Reviewing a nanobody interface on an AB hydrolase-1 domain protein

The target is an AB hydrolase-1 domain-containing protein from Gammaproteobacteria, and the site studied here poses a problem of mixed character: acidic and basic side chains crowd around small greasy patches and exposed backbone. A binder has to answer the charges without losing its grip on the nonpolar surface. Both the structures and the outcomes below were computed, not measured, and any of them could be wrong.

Target sequence: MKRTVVLLHGLWMPGLAMHWLAGRLQAAGYDTEVFSYLSVADGPDRAVQALVDKIGTREVDLVAHSLGGLIAMQALREATHLKVGRLVCIGAPLGGSGAASGLLRLPMAALLLGQSAALLREGFPEWTGAAEVGAIAGSVPHGLGALFAGFAGEHDGTVAVDETRLAGLKDHVVIPASHSGLLFSALAAEQTVAFLSTGRFAGQGA

Starting nanobody: DVQLQASGGGSVQAGGSLRLSCVASQNLDSFFAMGWYRQVPGSQRERVALITRRKINYAGSVEGRFTISRDNAKNSIYLQMNNLKPEDSAVYYCRAVENRDYWGQGTQVTVSS

Computed backbone of the complex, before any changes:
């Protein structure tokens, strides 16, 4: 069965980090491709165009971590001809990142965000596209994000659970993992497979 | 189940103002987001204003003219619509987002030139 999944990494993450999750998707019967981009040096426009070109006319699903989720959604907004069935966003600050906003107030630290700073800060107002989008949020507060964000609720150490919410999502689930830990969480992999196959996360029933 | 009751629509001359109200059947803090959308027959429903716990997002065509607000004591959101134009004529819907979307009944706004 031919279900190609394109995986997108986050800020400061090499594509290698996505390979464990890709392996779990392969075990579930998906063909996978890891999309690499220069998260700091390139502006989001170049990453978006490269993703659009990589997808081409194929029918694919997308799985994206953190900044990768914002890149994927921007591509779907700009290139409405893309045949993307489902997108799983993992720890992605789809509504904008408080950690990014806090970091931008520190002159030297703003360099860490690179050309994607505005996209990370602002996110999107809602999702209205044809692709079904699901979001996985982490709730283990491990990382430096709290130093810059002043989180007012559950978070993964970098992204608040509320920041992963967006009007128009098909489904949303919270799991006990940190921001980077989401990529190596068996539960996150299981929820990714569930959404890619059914359009819903597991554990929503009685 | 969540119920949303929209009101305040009507007819007004271009340049005029209207204020829309939407009363929710439960506390507004239980929603991630609330907002106003509008639809002209034959077109898709479009966002006018969406308010979350963190920020407010307006459509570019209404920015500076419309203001969304909320009153938690009355379980209500409002849309103050100033300097109305004929292209603002539409059915306006309120929306609340939790785990699911909830929509109110529409209220007609008609702006005559």
């Amino acid at each position: 069965m031919k279900r190609t999944v394109v995986l997108l990494h986050g800020l400061w993450m090499p594509g290698l980090a996505m390979h464990w999750l890709a392996g779990r998707l392969q075990a579930a019967g998906y063909d996978t491709e890891v999309f690499s981009y220069l998260s700091v040096a390139d502006g989001p426009d170049r990453a978006v165009q490269a993703l659009v070109d990589k997808i081409g006319t194929r029918e694919v699903d997308l799985v994206a971590h953190s900044l990768g989720g914002l890149i994927a959604m921007q591509a779907l907004r700009e290139a409405t001809h893309l045949k993307v069935g489902r997108l799983v966003c993992i720890g992605a600050p789809l509504g904008g990142s408080g950690a990014a906003s806090g970091l931008l107030r520190l002159p030297m630290a703003a360099l860490l965000l690179g050309q994607s700073a505005a996209l990370l800060r602002e996110g999107f107002p809602e999702w209205t596209g044809a692709a079904e989008v699901g979001a996985i949020a982490g709730s283990v507060p491990h990382g430096l994000g709290a130093l810059f964000a002043g989180f007012a609720g559950e978070h993964d150490g970098t992204v608040a659970v509320d920041e992963t919410r967006l009007a128009g999502l098909k489904d949303h689930v919270v799991i006990p993992a940190s921001h980077s830990g989401l990529l190596f969480s068996a539960l996150a992999a299981e929820q990714t497979v569930a959404f890619l196959s059914t359009g819903r996360f597991a554990g929503q029933g009685a | 189940d969540v119920q949303l009751q929209a009101s305040g629509g009507g007819s007004v001359q271009a340049g005029g103002s209207l204020r829309l109200s939407c009363v929710a059947s439960q506390n507004l803090d239980s929603f991630f987001a609330m907002g106003w959308y509008r639809q002209v027959p034959g077109s898709q429903r479009e966002r006018v204003a969406l308010i979350t716990r963190r920020k407010i997002n307006y459509a570019g065509s209404v920015e500076g003219r419309f203001t969304i607000s909320r009153d938690n004591a009355k379980n209500s959101i409002y849309l103050q619509m100033n300097n109305l134009k004929p292209e603002d004529s539409a059915v306006y819907y309120c929306r609340a987002v939790e785990n699911r979307d909830y929509w109110g009944q529409g209220t007609q706004v008609t702006v005559s030139s």

Numbering runs sequentially along each chain as shown. On the target, Glu122, Glu126, Asp162, Glu163 and Asp171 supply negative charge, Arg165 supplies positive charge, and Pro125, Leu166, Ala167 and Leu169 offer nonpolar surface. In the starting model, the binder's Tyr37, Arg47 and Arg95 met target Glu126. In CDR2, binder Arg53 and Arg54 paired with target Asp162 and Glu163, while Lys55 hydrogen-bonded to the backbone of Gly95 and Glu122. Binder Phe32, in CDR1, lay against target Arg165 and Leu166.

Step 1. Variant phenylalanine 32 to tryptophan with arginine 53 to tyrosine, modelled against the target: a predicted gain in affinity, and it became the parent. In CDR1, Trp32 kept its contact with target Arg165 and exchanged Leu166 for His172. In CDR2, Arg53 had paired with Asp162; Tyr53 instead lay against both Asp162 and Glu163. The larger aromatic surfaces may have helped, but the whole pose shifted and the two substitutions were not separated.

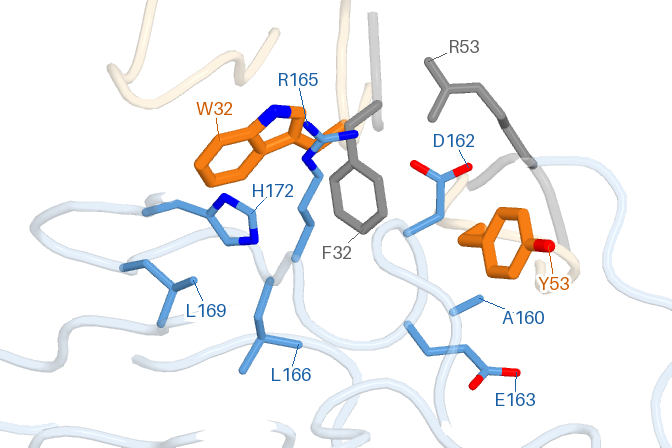
Phenylalanine 32 to tryptophan and arginine 53 to tyrosine, with the old side chains in gray, the new ones in orange, and target residues including Asp162, Glu163, Arg165 and His172 in blue. These views use one predicted model apiece and draw its polar contacts as dashes; the text counts only contacts that most of the models share.

Step 2. Versus the parent, the variant with threonine 52 to lysine, tyrosine 53 to asparagine, arginine 95 to lysine and valine 97 to serine is probably the weaker binder, by a wide margin, so the parent stayed. Thr52 had made only slight contact with target Pro125, Tyr53 lay on Asp162 and Glu163, Arg95 paired with Glu126, and Val97 touched Ala167. The model could not place the variant reliably, so its new contacts are unknown. Serine is more polar than valine and may suit Ala167 less well, but four substitutions together cannot be told apart.

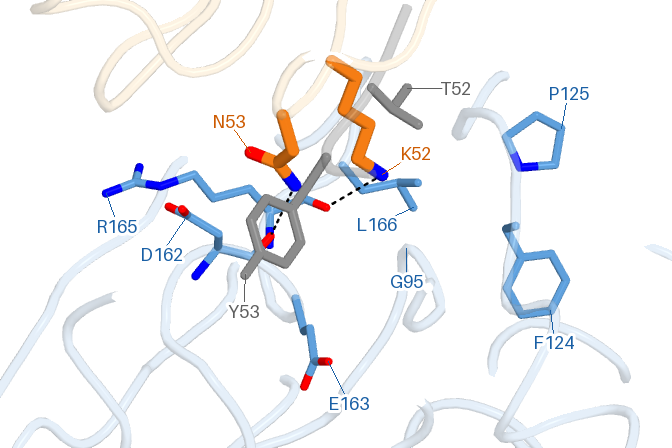
Tyrosine 53 to asparagine and threonine 52 to lysine, near target Pro125, Asp162 and Glu163.

Step 3. Under threonine 52 to arginine, the predicted affinity of this binder moves sharply downward, and the parent was kept. This CDR2 position had only brushed target Pro125. The arginine variant gave no dependable pose, so although the substitution stood alone, the contacts do not show why it fared badly.

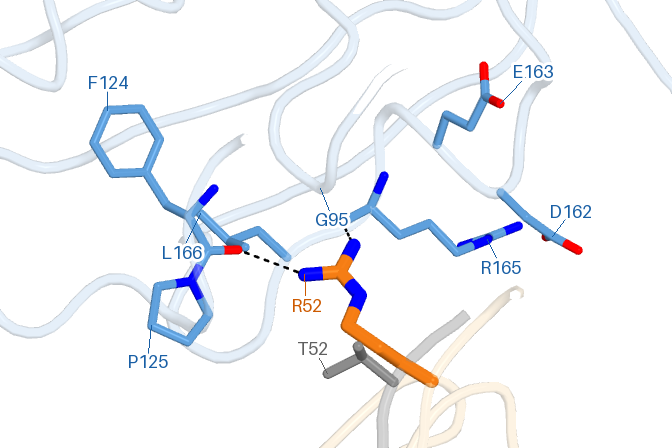
Threonine 52 to arginine, near target Gly95, Phe124 and Pro125.

Step 4. The sequence containing tyrosine 53 to asparagine was predicted to bind the target much more loosely, and the parent stayed in place. Tyr53 had covered target Asp162 and Glu163; Asn53 kept only a slight contact with Asp162. Nearby, Trp32 moved off His172 and onto Leu166 and Ala167, and Lys55 lost its hydrogen bond to the backbone of Arg121. With a single substitution made, the likely reason is that asparagine is too small, and lacks the aromatic ring, to replace tyrosine here.

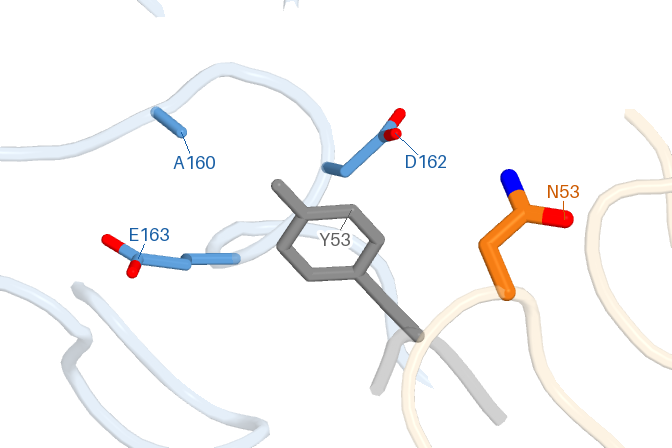
Tyrosine 53 to asparagine, beside target Ala160, Asp162 and Glu163.

Step 5. Variant arginine 54 to tyrosine, modelled against the target: a large predicted loss in affinity, leaving the parent unchanged. In the parent, the CDR2 side chain of Arg54 hydrogen-bonded to the backbone of target Gly150. No trustworthy pose emerged for Tyr54. Tyrosine lacks arginine's positive charge, which may matter at a site with Glu163 close by.

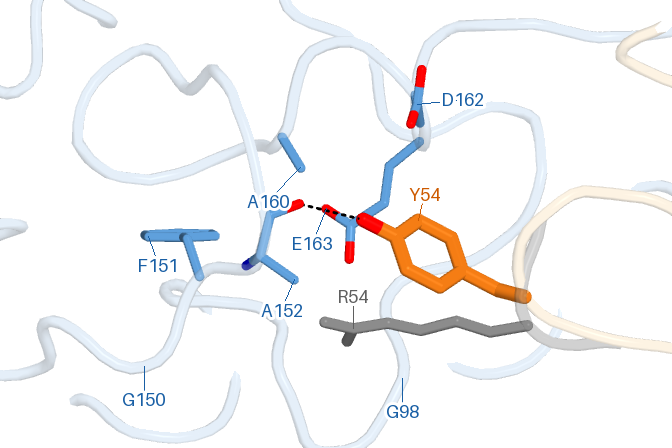
Arginine 54 to tyrosine, near target Gly150, Phe151 and Glu163.

Step 6. Versus the parent, the arginine 54 to lysine variant is probably the stronger binder, and it became the new parent. Lys54 made only a glancing contact with target Gly150, where Arg54 had hydrogen-bonded to the backbone. The contacts therefore do not explain the gain. What lysine does preserve is the positive charge.

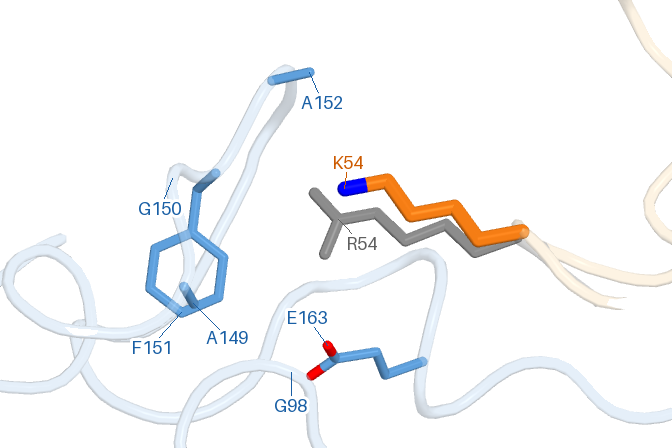
Arginine 54 to lysine, near target Ala149, Gly150 and Glu163.

Step 7. Under asparagine 99 to isoleucine, the predicted affinity of this binder hardly moves, and the parent was retained. In CDR3, Asn99 had hydrogen-bonded to target Asp171 and to the backbone of His172. Ile99 gave up both bonds and rested on Leu169 and Asp171 instead. Nonpolar contact seems to have roughly paid for the lost polar ones.

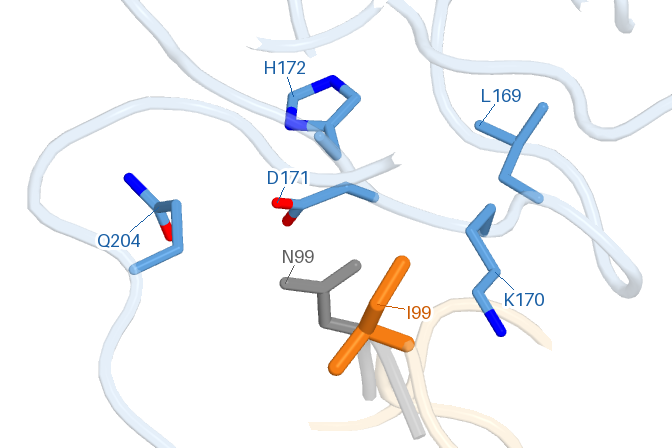
Asparagine 99 to isoleucine, near target Leu169, Asp171 and His172.

Step 8. The sequence containing aspartate 29 to serine, threonine 52 to arginine, glutamate 98 to asparagine and asparagine 99 to isoleucine was predicted to bind the target more tightly, and it became the parent. Arg52 now hydrogen-bonded to the backbone of target Gly95, Glu122 and Phe124 and lay on Pro125. Ile99 kept contact with Asp171, and Trp32 added Leu166. Positions 29 and 98 had no steady target contact before or after, though both lost a negative charge. Arginine 52 had done badly alone in an earlier parent that still carried Arg54, so its value may depend on its surroundings; the gain belongs to the group.

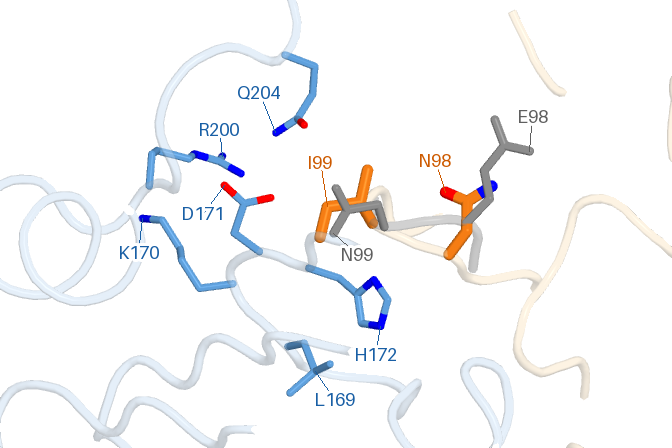
Asparagine 99 to isoleucine and glutamate 98 to asparagine, near target Leu169, Asp171 and Arg200.

Step 9. Variant leucine 50 to valine, arginine 52 to threonine, asparagine 57 to leucine and isoleucine 99 to alanine, modelled against the target: a large predicted loss in affinity, so the parent remained. Leu50, Arg52 and Asn57, all in CDR2, had gathered on target Pro125, and Ile99 had touched Asp171. The variant had no reliable pose. Three of the four new side chains are smaller, which may have cost contact, but no single one can be blamed.

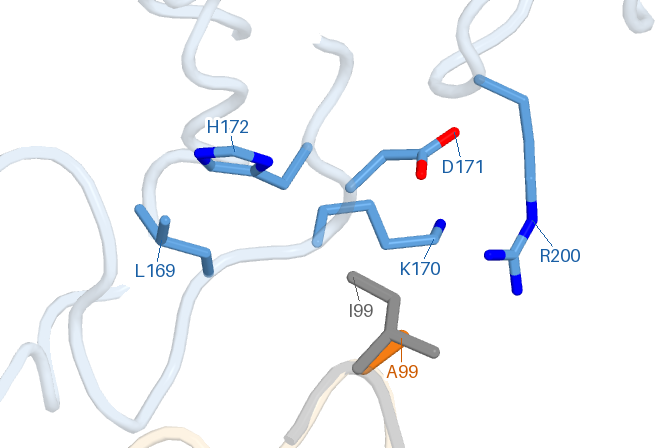
Isoleucine 99 to alanine, near target Leu169, Asp171 and His172.

Step 10. Versus the parent, the variant with leucine 50 to methionine and tyrosine 53 to phenylalanine is probably much the weaker binder, and the parent was kept. Met50 held target Pro125 only lightly. Phe53 stayed on Asp162 but lost Glu163. Arg52 dropped its bonds to the backbone of Glu122 and Phe124 and its contact with Pro125, turning to the backbone of Asp162 and Arg165. Phenylalanine lacks tyrosine's polar hydroxyl, a possible handicap beside two acids, though the methionine may share the blame.

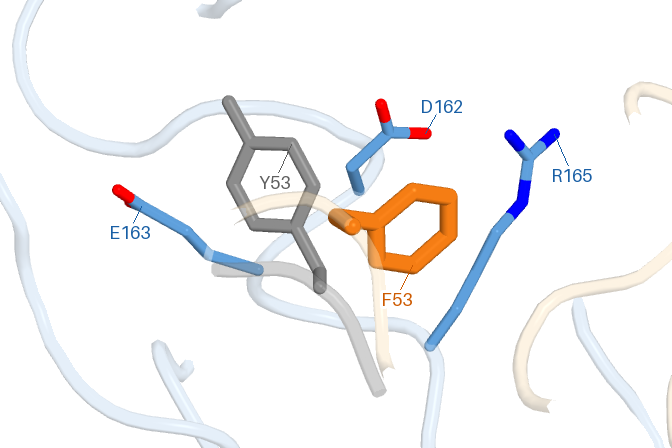
Tyrosine 53 to phenylalanine, near target Asp162, Glu163 and Arg165.

Step 11. Under arginine 52 to methionine, lysine 55 to threonine, valine 97 to phenylalanine and isoleucine 99 to lysine, the predicted affinity of this binder moves far downward, and the parent stood. Arg52 had bonded to the backbone of target Gly95, Glu122 and Phe124, and Lys55 had bonded to the backbone of Arg121 while lying on Glu122. Val97 had met Ala167, and Ile99 Asp171. The variant could not be placed with confidence. Losing two positive charges near Glu122 is a plausible cause, but not an isolated one.

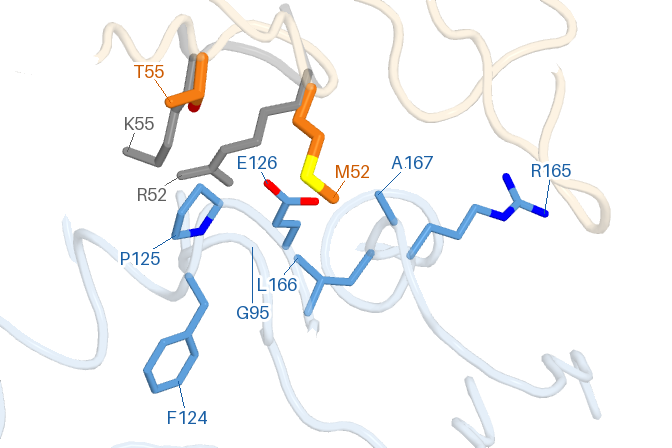
Arginine 52 to methionine and lysine 55 to threonine, with the variant laid onto the earlier design's pose, near target Gly95, Pro125 and Glu126.

Step 12. The sequence containing tryptophan 32 to phenylalanine, leucine 50 to glutamine, tyrosine 53 to histidine and isoleucine 99 to aspartate was predicted to bind the target far more loosely, and the parent stayed. Phe32 kept target Arg165 and Leu166 and gained Ala167, but lost Leu169 and His172. Gln50 and His53 each gained a backbone hydrogen bond, to Pro125 and Asp162, while His53 lost Glu163. Asp99 had no steady contact, perhaps because its negative charge is repelled by Asp171. The individual contributions remain unresolved.

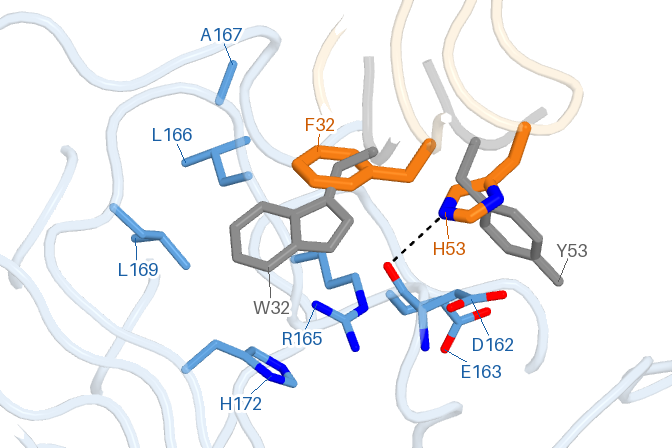
Tryptophan 32 to phenylalanine and tyrosine 53 to histidine, near target Asp162, Arg165, Leu169 and His172.

Step 13. Variant tryptophan 32 to leucine, tyrosine 53 to lysine, arginine 95 to lysine and isoleucine 99 to glutamate, modelled against the target: a large predicted loss in affinity, with the parent carried on. Trp32 had spanned target Arg165, Leu166, Leu169 and His172, Tyr53 had covered Asp162 and Glu163, Arg95 had paired with Glu126, and Ile99 had touched Asp171. None of the replacements could be placed reliably. Glutamate 99 would bring negative charge towards Asp171, one likely problem among four substitutions.

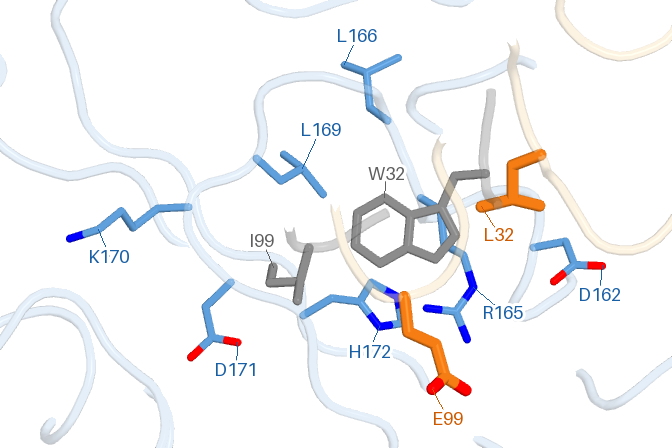
Tryptophan 32 to leucine and isoleucine 99 to glutamate, near target Arg165, Leu169, Asp171 and His172.

Step 14. Versus the parent, the variant with asparagine 57 to phenylalanine and isoleucine 99 to tryptophan is probably the weaker binder by a large margin, and the parent was retained. Asn57 had rested on target Pro125 and Ile99 on Asp171. The variant lacked a dependable pose. Both new side chains are much bulkier, so crowding is possible, but the pair was not separated.

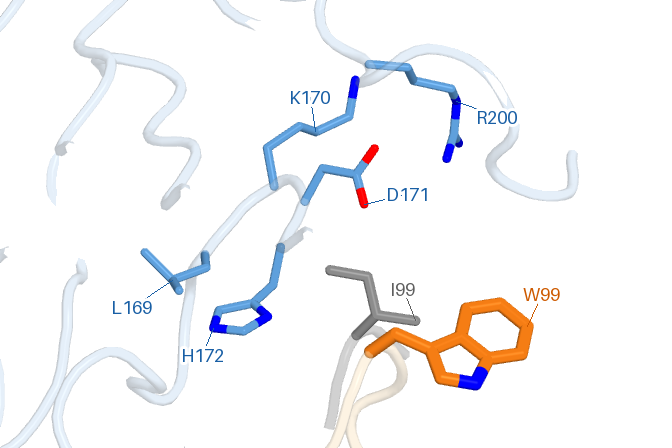
Isoleucine 99 to tryptophan, near target Leu169, Asp171 and Arg200.

Step 15. Under arginine 52 to tyrosine, tyrosine 53 to histidine, arginine 95 to asparagine and isoleucine 99 to leucine, the predicted affinity of this binder moves steeply downward, and the parent was unchanged. Arg52 had held the backbone of target Gly95, Glu122 and Phe124, Tyr53 had covered Asp162 and Glu163, Arg95 had paired with Glu126, and Ile99 had touched Asp171. No confident placement was found. Uncharged Asn95 cannot form the salt bridge to Glu126, which may have contributed.

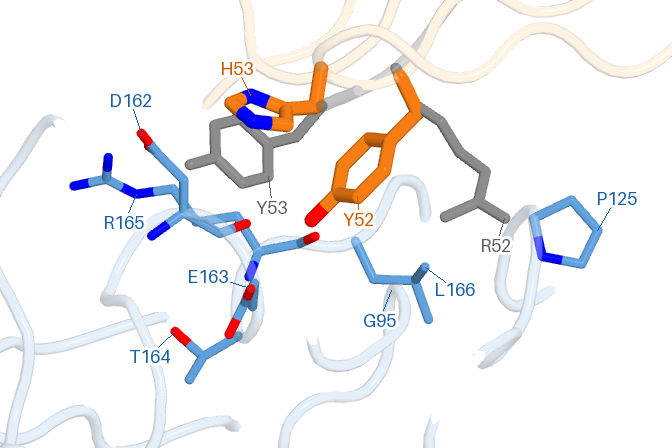
Arginine 52 to tyrosine and tyrosine 53 to histidine, with the variant laid onto the earlier design's pose, near target Pro125, Asp162, Glu163 and Arg165.

The best design overall was the one from step 8, predicted to bind far better than the starting nanobody and modelled with a confident interface.

Final nanobody: DVQLQASGGGSVQAGGSLRLSCVASQNLSSFWAMGWYRQVPGSQRERVALIRYKKINYAGSVEGRFTISRDNAKNSIYLQMNNLKPEDSAVYYCRAVNIRDYWGQGTQVTVSS

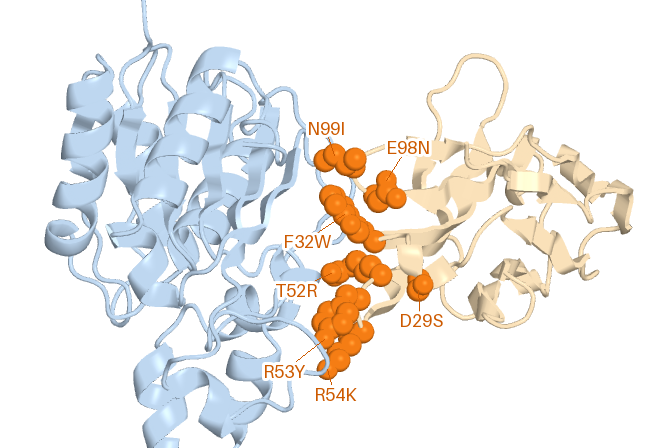
The whole final complex, with the target in pale blue, the binder in pale orange, and side chains that differ from the start shown as orange spheres.

What this target wants from a binder, as far as the predictions favor anything, is positive charge facing its acids and aromatic or nonpolar side chains over the surface between them. The clearest evidence comes from substitutions made alone. Position 53 favors tyrosine over asparagine, against target Asp162 and Glu163; phenylalanine, histidine and lysine also appeared there only in weaker variants, but always with other substitutions. Position 54 favors lysine over arginine, and either over tyrosine. Position 99 accepts asparagine or isoleucine about equally; acidic residues near Asp171 look unwise, and alanine, leucine, lysine and tryptophan did no better in mixed variants.

Other lessons are less certain. Tryptophan at 32 looks like a good cover for Arg165, Leu166, Leu169 and His172. Arginine at 52 reaches the target backbone in the best design, yet failed alone in an earlier one, so it should be judged in context. Keeping Arg95 opposite Glu126, Lys55 near Glu122, Val97 on Ala167, and Leu50 and Asn57 on Pro125 is the cautious choice, since every variant that altered them was predicted to be weaker, though never through that substitution alone. Tyr37 and Arg47 also meet Glu126, but were never varied. The predictions favor testing changes at these contact positions singly before combining them.